User: A tyrosine on a helix sits amid the nonpolar side chains of a site on the DUF6894 domain-containing protein from Nitrobacteraceae. What makes a nanobody better against this site?

Target sequence: MQKFFFDMKDGVPHRDKVGIEFKTQSEAIDYCKEIVRHFRDESLRDDQDLEISVVNALGREVHRQFVHRQNDDGD

Starting nanobody: DVQLVESGGGLVQPGGSLRLSCVASGFIIEIYVTGWVRQAPGKGLEWVSEIGLNGNTNYADSVKGRFAISRDNAKNTLYLQMNRLKPEDTAVYYCARGNGPSLRNFYAGQGTQVTVSS

The predicted pose of the binder on its target:
């Protein structure tokens, strides 16, 4: 099990000090995608610059995704 | 610096209403399953309500139709609106954050006392 953190940025960083355990990094990234899909579906925190960063236990960002922008930006 | 701080408890007569608040620090409230549990005097913990990752709300049968859980995302705050309170609702109410996809395992704040008595 590896711990991953889900930081959010809306012009000001909001660090996740809790973290969630996953077997793999891919599962943590999938969880981020599920968060993004839910925020889009419900129009939560509707800010075009809103990002979520997936950070591992060593502090390394392993994934970053805009919440309300489309993935056409090369992701 | 992870904290859950409950407030809004107090003494109220049967049939009355209270609104509990829970300010969360150290995490984004919508990313986690959150909710409320309570402990009546001399009893174990009872699950009351939760909001899941997908925004769905769920309630214990004993409070359905009387209690409403909600969030204010801008304030990183969870609420429990309690209406038509009964003496059996008397308990310490704890704000809870799940350690996974449910409140089966959770972190809780210090609690706020709700007393329903004439």
């Amino acid at each position: 099990m590896q711990k991953f953190f889900f930081d959010m940025k809306d012009g000001v960083p909001h660090r996740d000090k809790v973290g969630i355990e996953f077997k793999t990094q891919s599962e943590a990234i999938d969880y981020c995608k599920e968060i993004v899909r839910h925020f889009r579906d419900e129009s939560l925190r509707d800010d075009q610059d809103l990002e979520i960063s997936v950070v591992n236990a060593l502090g390394r960002e392993v994934h970053r995704q805009f919440v309300h922008r489309q993935n056409d930006d090369g992701d | 610096d992870v904290q859950l701080v409950e407030s809004g408890g107090g003494l109220v007569q049967p049939g009355g209403s209270l609104r509990l608040s829970c300010v969360a620090s150290g995490f984004i409230i919508e990313i986690y399953v959150t909710g409320w549990v309570r402990q009546a005097p001399g009893k174990g913990l009872e699950w009351v309500s939760e909001i899941g990752l997908n925004g769905n709300t769920n309630y214990a049968d004993s409070v359905k139709g009387r209690f409403a859980i909600s969030r204010d995302n801008a304030k990183n705050t969870l609420y429990l609106q309690m209406n038509r309170l009964k003496p059996e609702d008397t308990a310490v109410y704890y704000c809870a954050r799940g350690n996974g996809p449910s409140l089966r395992n959770f972190y809780a704040g210090q609690g706020t006392q709700v007393t329903v008595s004439s």

Reply: Every structure and binding effect here is computed rather than measured. Numbering is sequential along each chain, not by an antibody scheme.

That tyrosine is target Tyr31, and binder Leu53, in CDR2, rests against it and target Glu34 and Ile35. CDR1, including binder residues 26 to 32, reaches from this helix to a target loop carrying Asp16, Lys17, Val18 and Gly19. This design is the current lead.

User: What does F27Y do?

Reply: Binder Phe27, in CDR1, lies against target Val18. Predicted binding is about the same with tyrosine, so the current lead stays. The ring still meets Val18, and the hydroxyl finds no evident partner. Elsewhere, binder Glu30 comes near the like charge of target Glu42.

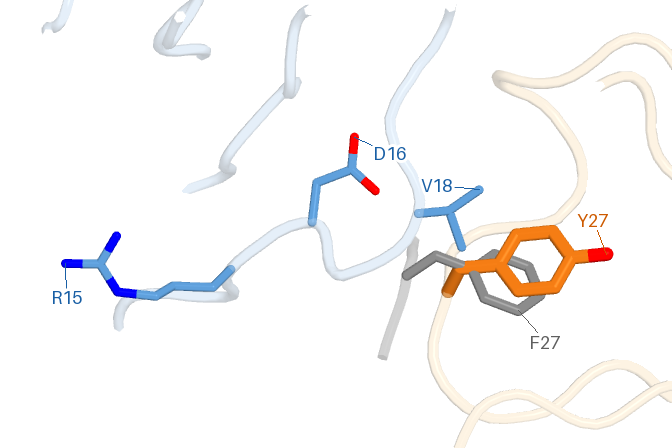
F27Y is shown with the old side chain in gray, the new one in orange, and target Arg15, Asp16 and Val18 in blue. Only one of the repeated predictions is pictured each time, with dashes for its possible hydrogen bonds; a bond that most other predictions lack is treated as absent in the text.

User: And Y32L/G55H?

Reply: Binder Tyr32 hydrogen-bonds to target Asp16 and the Gly19 backbone while touching Val18 and Ile20. Binder Gly55, in CDR2, has no steady contact. Computed binding goes down, and the mutant has no reliable placement. Leucine cannot make tyrosine's side-chain hydrogen bonds, a plausible cause, although the histidine may contribute.

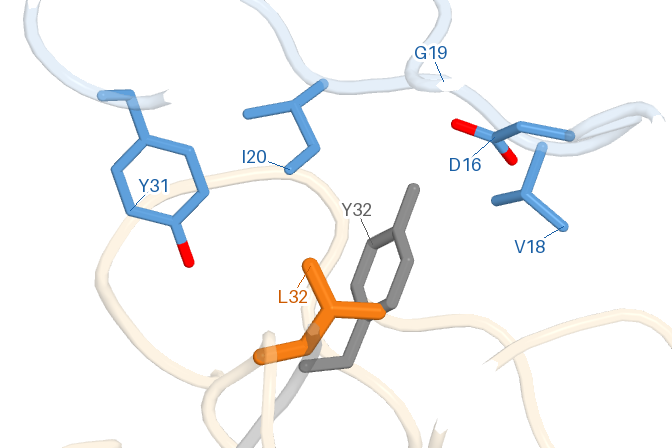
Y32L is shown with target Asp16, Val18, Gly19, Ile20 and Tyr31.

User: What about F27N?

Reply: This exchanges the ring on target Val18 for a small polar amide. The predicted effect is negative, and the pose is uncertain. Since tyrosine is tolerated, the position probably needs a broad, mostly nonpolar surface to cover the valine.

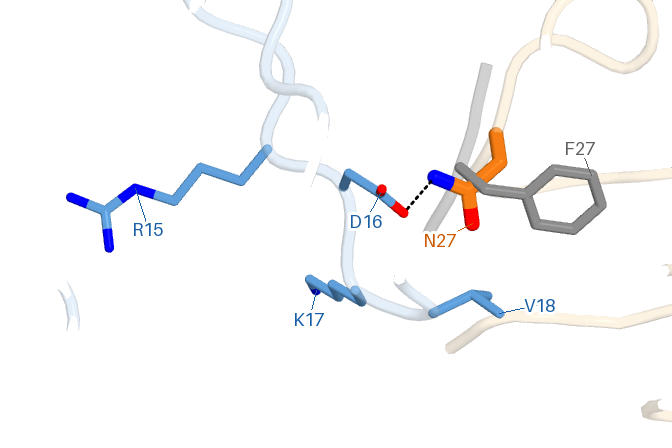
F27N appears beside target Arg15, Asp16, Lys17 and Val18.

User: How does Y32F fare?

Reply: It keeps the ring that meets target Val18 and Ile20 and removes the hydroxyl. Predicted binding is weaker. No dependable pose emerges, but so narrow a change suggests that the hydrogen bonds to target Asp16 and Gly19 matter.

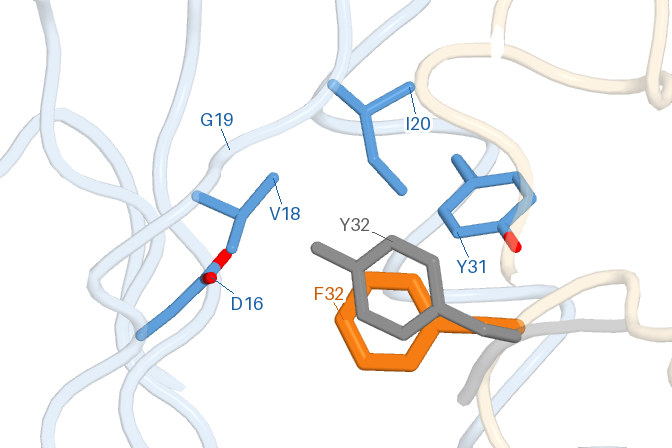
Y32F is drawn among target Asp16, Val18, Gly19, Ile20 and Tyr31.

User: What happens with I28M/G55A?

Reply: Binder Ile28, in CDR1, touches target Met8, while binder Gly55 has no regular partner. Computed binding is essentially unchanged, and neither replacement is kept. The longer methionine reaches target His14 and Arg45 as well as Met8, binder Ala55 stays unengaged, and binder Asn54 settles against target His38. Extra contacts need not improve a design.

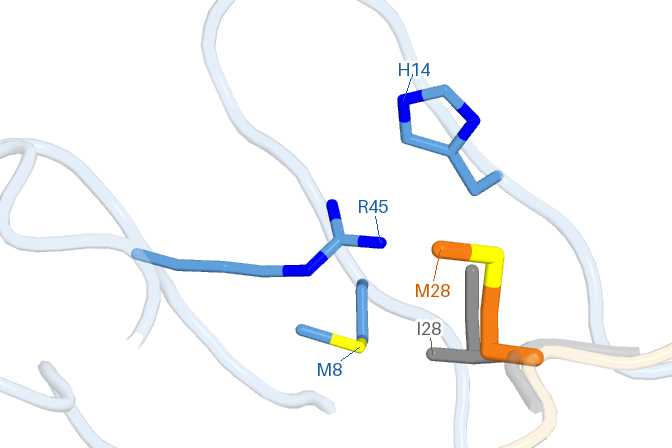
I28M is shown with target Met8, His14 and Arg45.

User: And G26V?

Reply: Binder Gly26, in CDR1, forms a backbone-to-backbone hydrogen bond with target Lys17. Valine brings a predicted gain, and this mutant becomes the current lead. The bond persists, and binder Pro101 now meets target Phe22 and Tyr31. Binder Asp1 loses its salt bridge to target Lys17, and binder Val2 leaves target Val18. Valine restricts the backbone more than glycine, so it may alter how the nanobody sits.

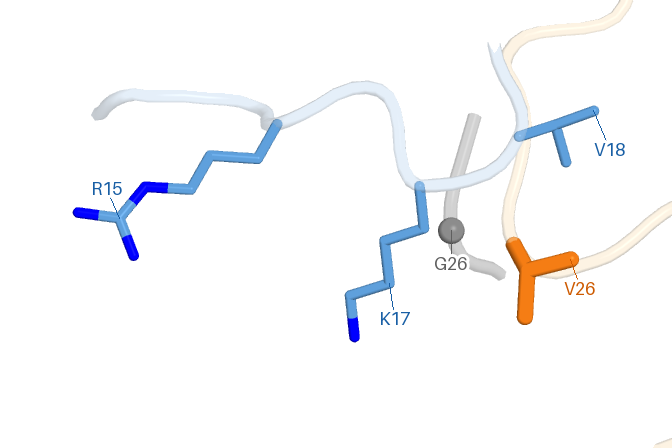
G26V appears beside target Arg15, Lys17 and Val18.

User: What does Y32E do on that background?

Reply: Binder Tyr32 now lies against target Asp16, Val18, Gly19 and Ile20, with its hydrogen bonds intact. Glutamate is predicted to destabilize the complex greatly, leaving no clear pose. It probably sacrifices the ring's packing while bringing a negative charge near Asp16.

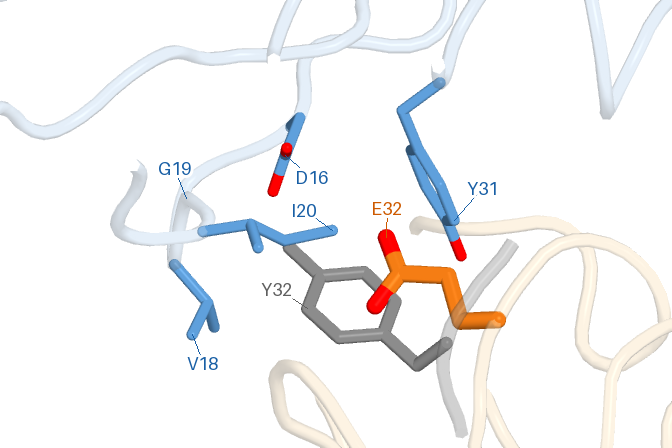
Y32E is shown with target Asp16, Val18, Gly19, Ile20 and Tyr31.

User: How about N99K?

Reply: The backbone of binder Asn99 hydrogen-bonds to that of target Glu21. The result is a predicted loss, with an uncertain placement. Lysine could make the same backbone bond, so the contacts do not explain it.

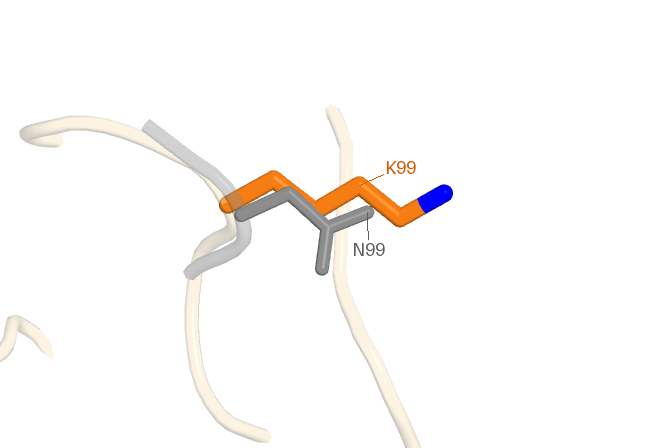
N99K is laid onto the earlier design's pose, with no target residue close enough to draw.

User: What about Y32F with binder Val26 in place?

Reply: The tyrosine still bonds to target Asp16 and Gly19 in the current lead. Without its hydroxyl, computed binding goes down sharply, and the pose is unresolved. On both backgrounds, the ring alone seems insufficient.

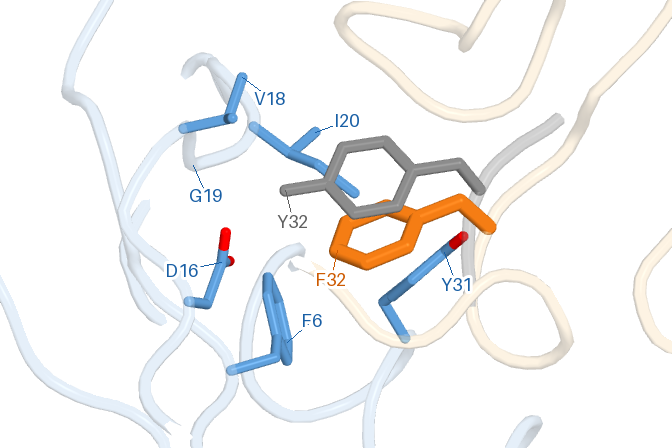
Y32F is drawn among target Phe6, Asp16, Val18, Gly19, Ile20 and Tyr31.

User: And E30R?

Reply: Binder Glu30, in CDR1, touches target Phe39 and Arg45 and forms a salt bridge with the latter. Predicted binding is weaker, with no trustworthy pose. Reversing the charge likely turns attraction to Arg45 into repulsion.

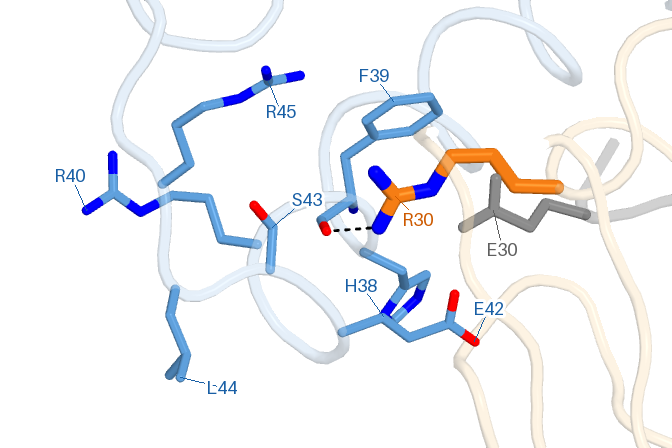
E30R is shown with nearby target residues, including Phe39, Glu42 and Arg45.

User: What does Y32W give?

Reply: It puts a larger ring where tyrosine fits along target residues Asp16 to Ile20. The predicted effect is strongly negative, and the new contacts are unclear. Tryptophan can donate a hydrogen bond, but its shape probably cannot reproduce the placement of tyrosine's hydroxyl.

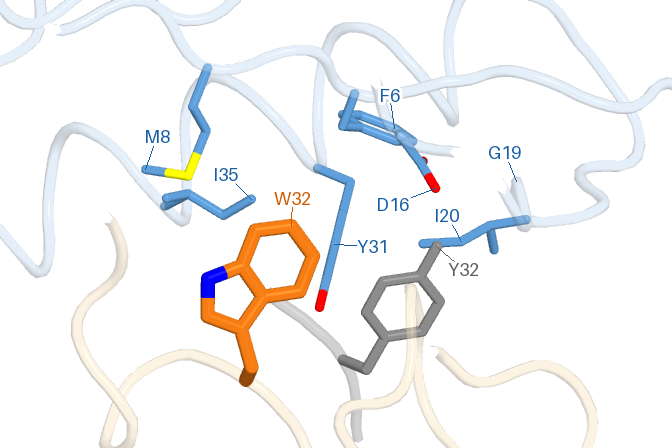
Y32W appears among target residues including Phe6, Asp16, Gly19 and Ile20.

User: And N99F?

Reply: This replaces the asparagine whose backbone pairs with target Glu21. A large predicted loss follows, without a settled pose. Lysine and phenylalanine are both bigger than asparagine, so bulk may disturb the local backbone, though the contacts do not establish that.

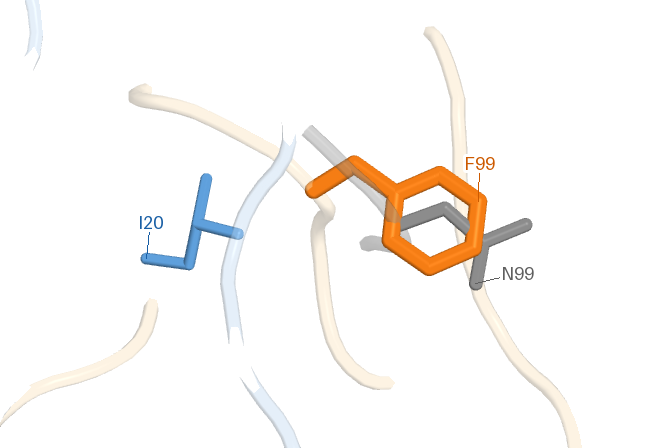
N99F is shown beside target Ile20.

User: How does G100R fare?

Reply: Binder Gly100 only grazes target Ile20 and Glu21. Computed binding goes up substantially, and Arg100 joins Val26 in the current lead. The arginine forms a salt bridge with target Glu21 and rests on Met1. Binder Pro101 gains contact with target Ile20, while binder Glu30 loses its packing against target Arg45. The likely benefit is a long, positive side chain reaching an acid that glycine cannot pair with.

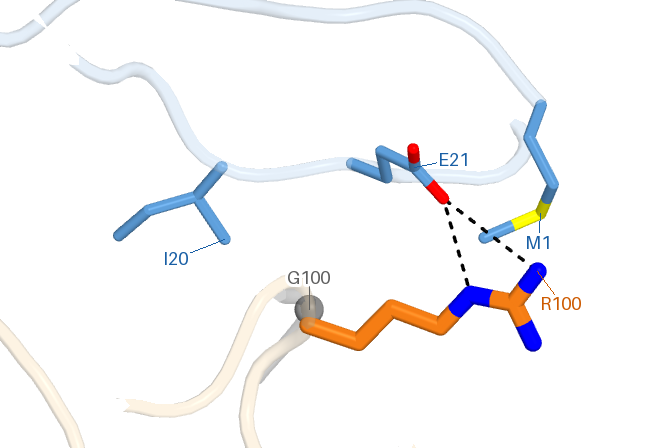
G100R is drawn with target Met1, Ile20 and Glu21.

User: What about V26S?

Reply: In the current lead, binder Val26 leans on target Lys17 besides sharing a backbone hydrogen bond with it. Predicted binding is much weaker with serine, and the placement is doubtful. The backbone bond remains chemically possible, which points to valine's nonpolar, branched shape as its advantage.

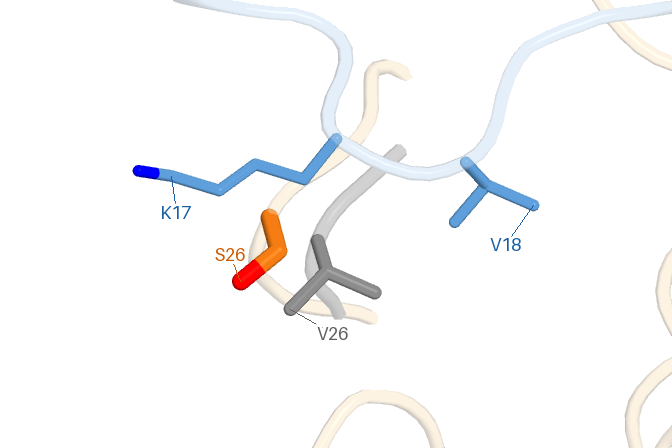
V26S appears beside target Lys17 and Val18.

User: And I31V?

Reply: Binder Ile31, in CDR1, nestles against target Phe6, Met8 and Ile35, and its backbone hydrogen-bonds to target Tyr31. The predicted effect is roughly neutral, so isoleucine stays. Valine loses Met8 but keeps the rest, suggesting that this hydrophobic patch accepts a slightly smaller occupant.

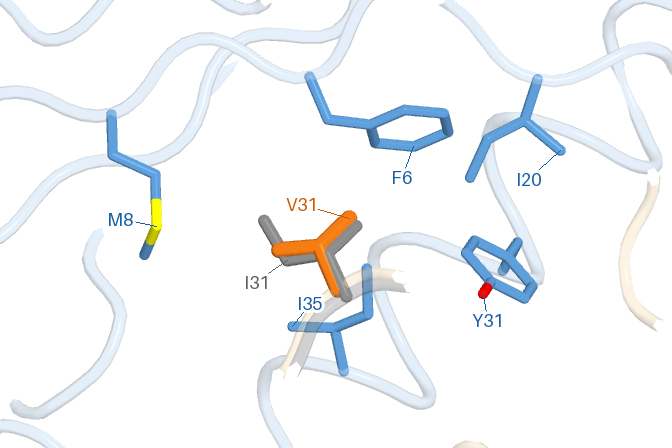
I31V is shown with target Phe6, Met8, Ile20, Tyr31 and Ile35.

User: What happens with I31K?

Reply: Lysine takes the same place against target Phe6, Met8 and Ile35. It is predicted to destabilize the complex severely, and no reliable pose results. Burying a charge among nonpolar side chains is probably the cost, one that valine avoids.

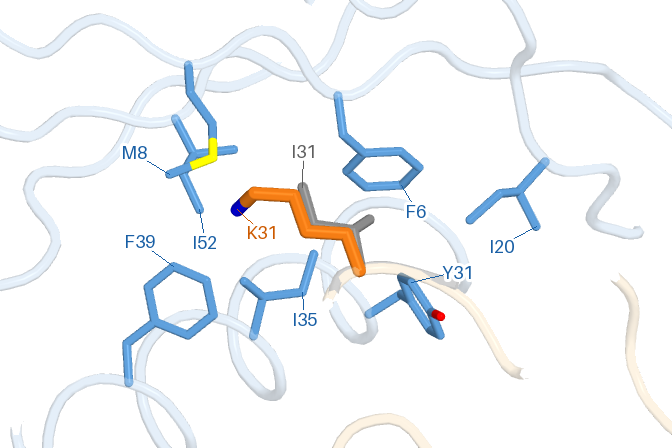
I31K is laid onto the earlier design's pose, near target residues including Phe6, Met8 and Ile35.

User: How about V26Q/N54G?

Reply: Binder Val26 holds target Lys17, while binder Asn54, in CDR2, just brushes target His38. Computed binding goes down steeply, and the pose is undefined. The serine mutant makes the loss of valine a reasonable suspect, but this pair does not separate the two replacements.

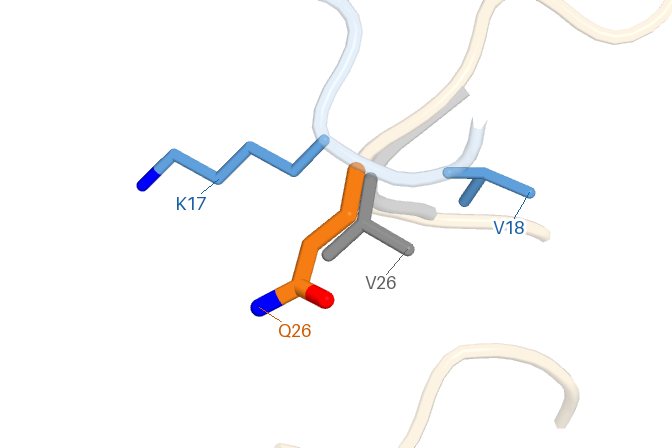
V26Q is drawn beside target Lys17 and Val18.

User: And Y32I?

Reply: This puts a branched aliphatic side chain in place of the tyrosine bonded to target Asp16 and Gly19. The predicted loss is large. Isoleucine touches only target Ile20. Binder Arg97 picks up a salt bridge to Asp16 and a hydrogen bond to the Gly19 backbone, and binder Asn73 makes a backbone hydrogen bond to target Arg45. These apparently cannot make up for tyrosine's combination of ring and hydroxyl.

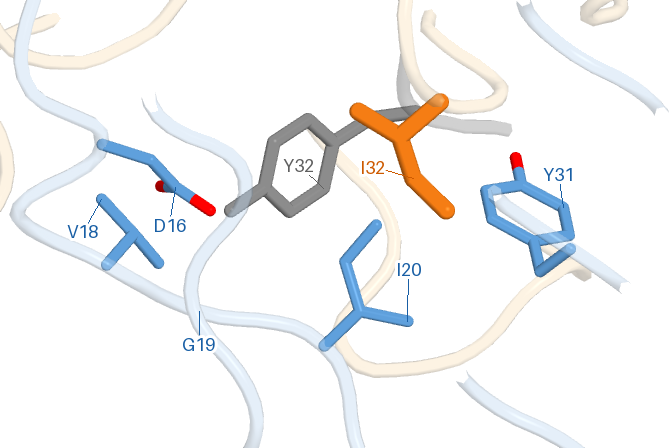
Y32I is shown with target Asp16, Val18, Gly19, Ile20 and Tyr31.

User: What does G52K/N54G do?

Reply: Both sit in CDR2, where binder Gly52 has no steady contact and Asn54 skims target His38. Predicted binding is much stronger, and this mutant becomes the current lead. Lys52 finds no lasting partner and Gly54 hardly reaches His38, but binder Leu53 between them now presses on that histidine. Binder Glu30 also comes near target Glu42, a like charge. The pair may reshape the loop around Leu53, though neither replacement can take the credit alone.

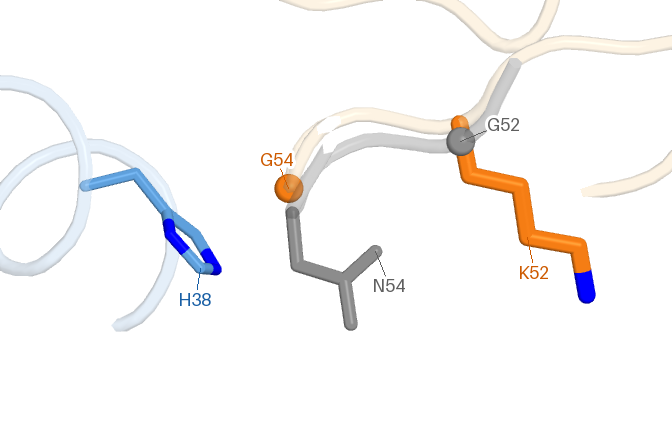
G52K/N54G is shown with target His38.

User: Which design is best overall, and what does this target want from a binder?

Reply: The best carries G26V/G52K/N54G/G100R, with a large predicted gain over the start and a confidently modelled interface.

Final nanobody: DVQLVESGGGLVQPGGSLRLSCVASVFIIEIYVTGWVRQAPGKGLEWVSEIKLGGNTNYADSVKGRFAISRDNAKNTLYLQMNRLKPEDTAVYYCARGNRPSLRNFYAGQGTQVTVSS

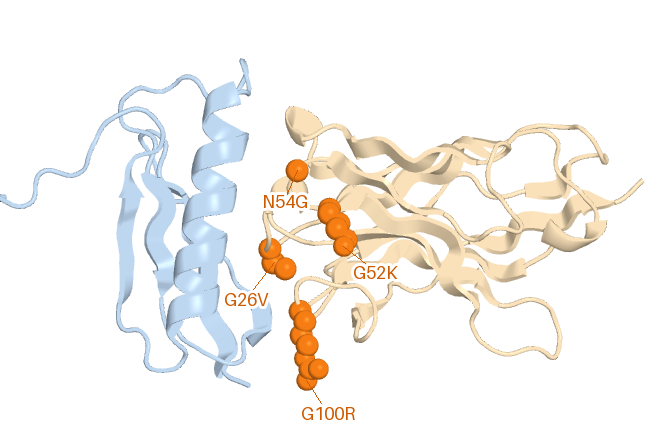
The whole final complex shows the target in pale blue, the binder in pale orange, and side chains that differ from the start as orange spheres.

The predictions most consistently favor tyrosine at binder position 32, covering target Val18 and Ile20 while bonding to Asp16 and Gly19. Around it, they favor valine at 26 against target Lys17, an aromatic ring at 27 on target Val18, and isoleucine or valine at 31 against target Phe6 and Ile35. Isoleucine, or apparently methionine, suits position 28 beside target Met8.

They also favor complementary charges, with binder Glu30 facing target Arg45 and binder Arg100 facing target Glu21. Binder Lys52 and Gly54 are favored as a pair. Binder Leu53 on the target's helix and Pro101 against target Ile20, Phe22 and Tyr31 add modelled packing, although no mutant tests either position.

The predictions argue against replacing binder Tyr32, even with another aromatic residue. They also disfavor a small polar side chain at 26 or 27, a positive charge at 30 or 31, and lysine or phenylalanine in place of Asn99.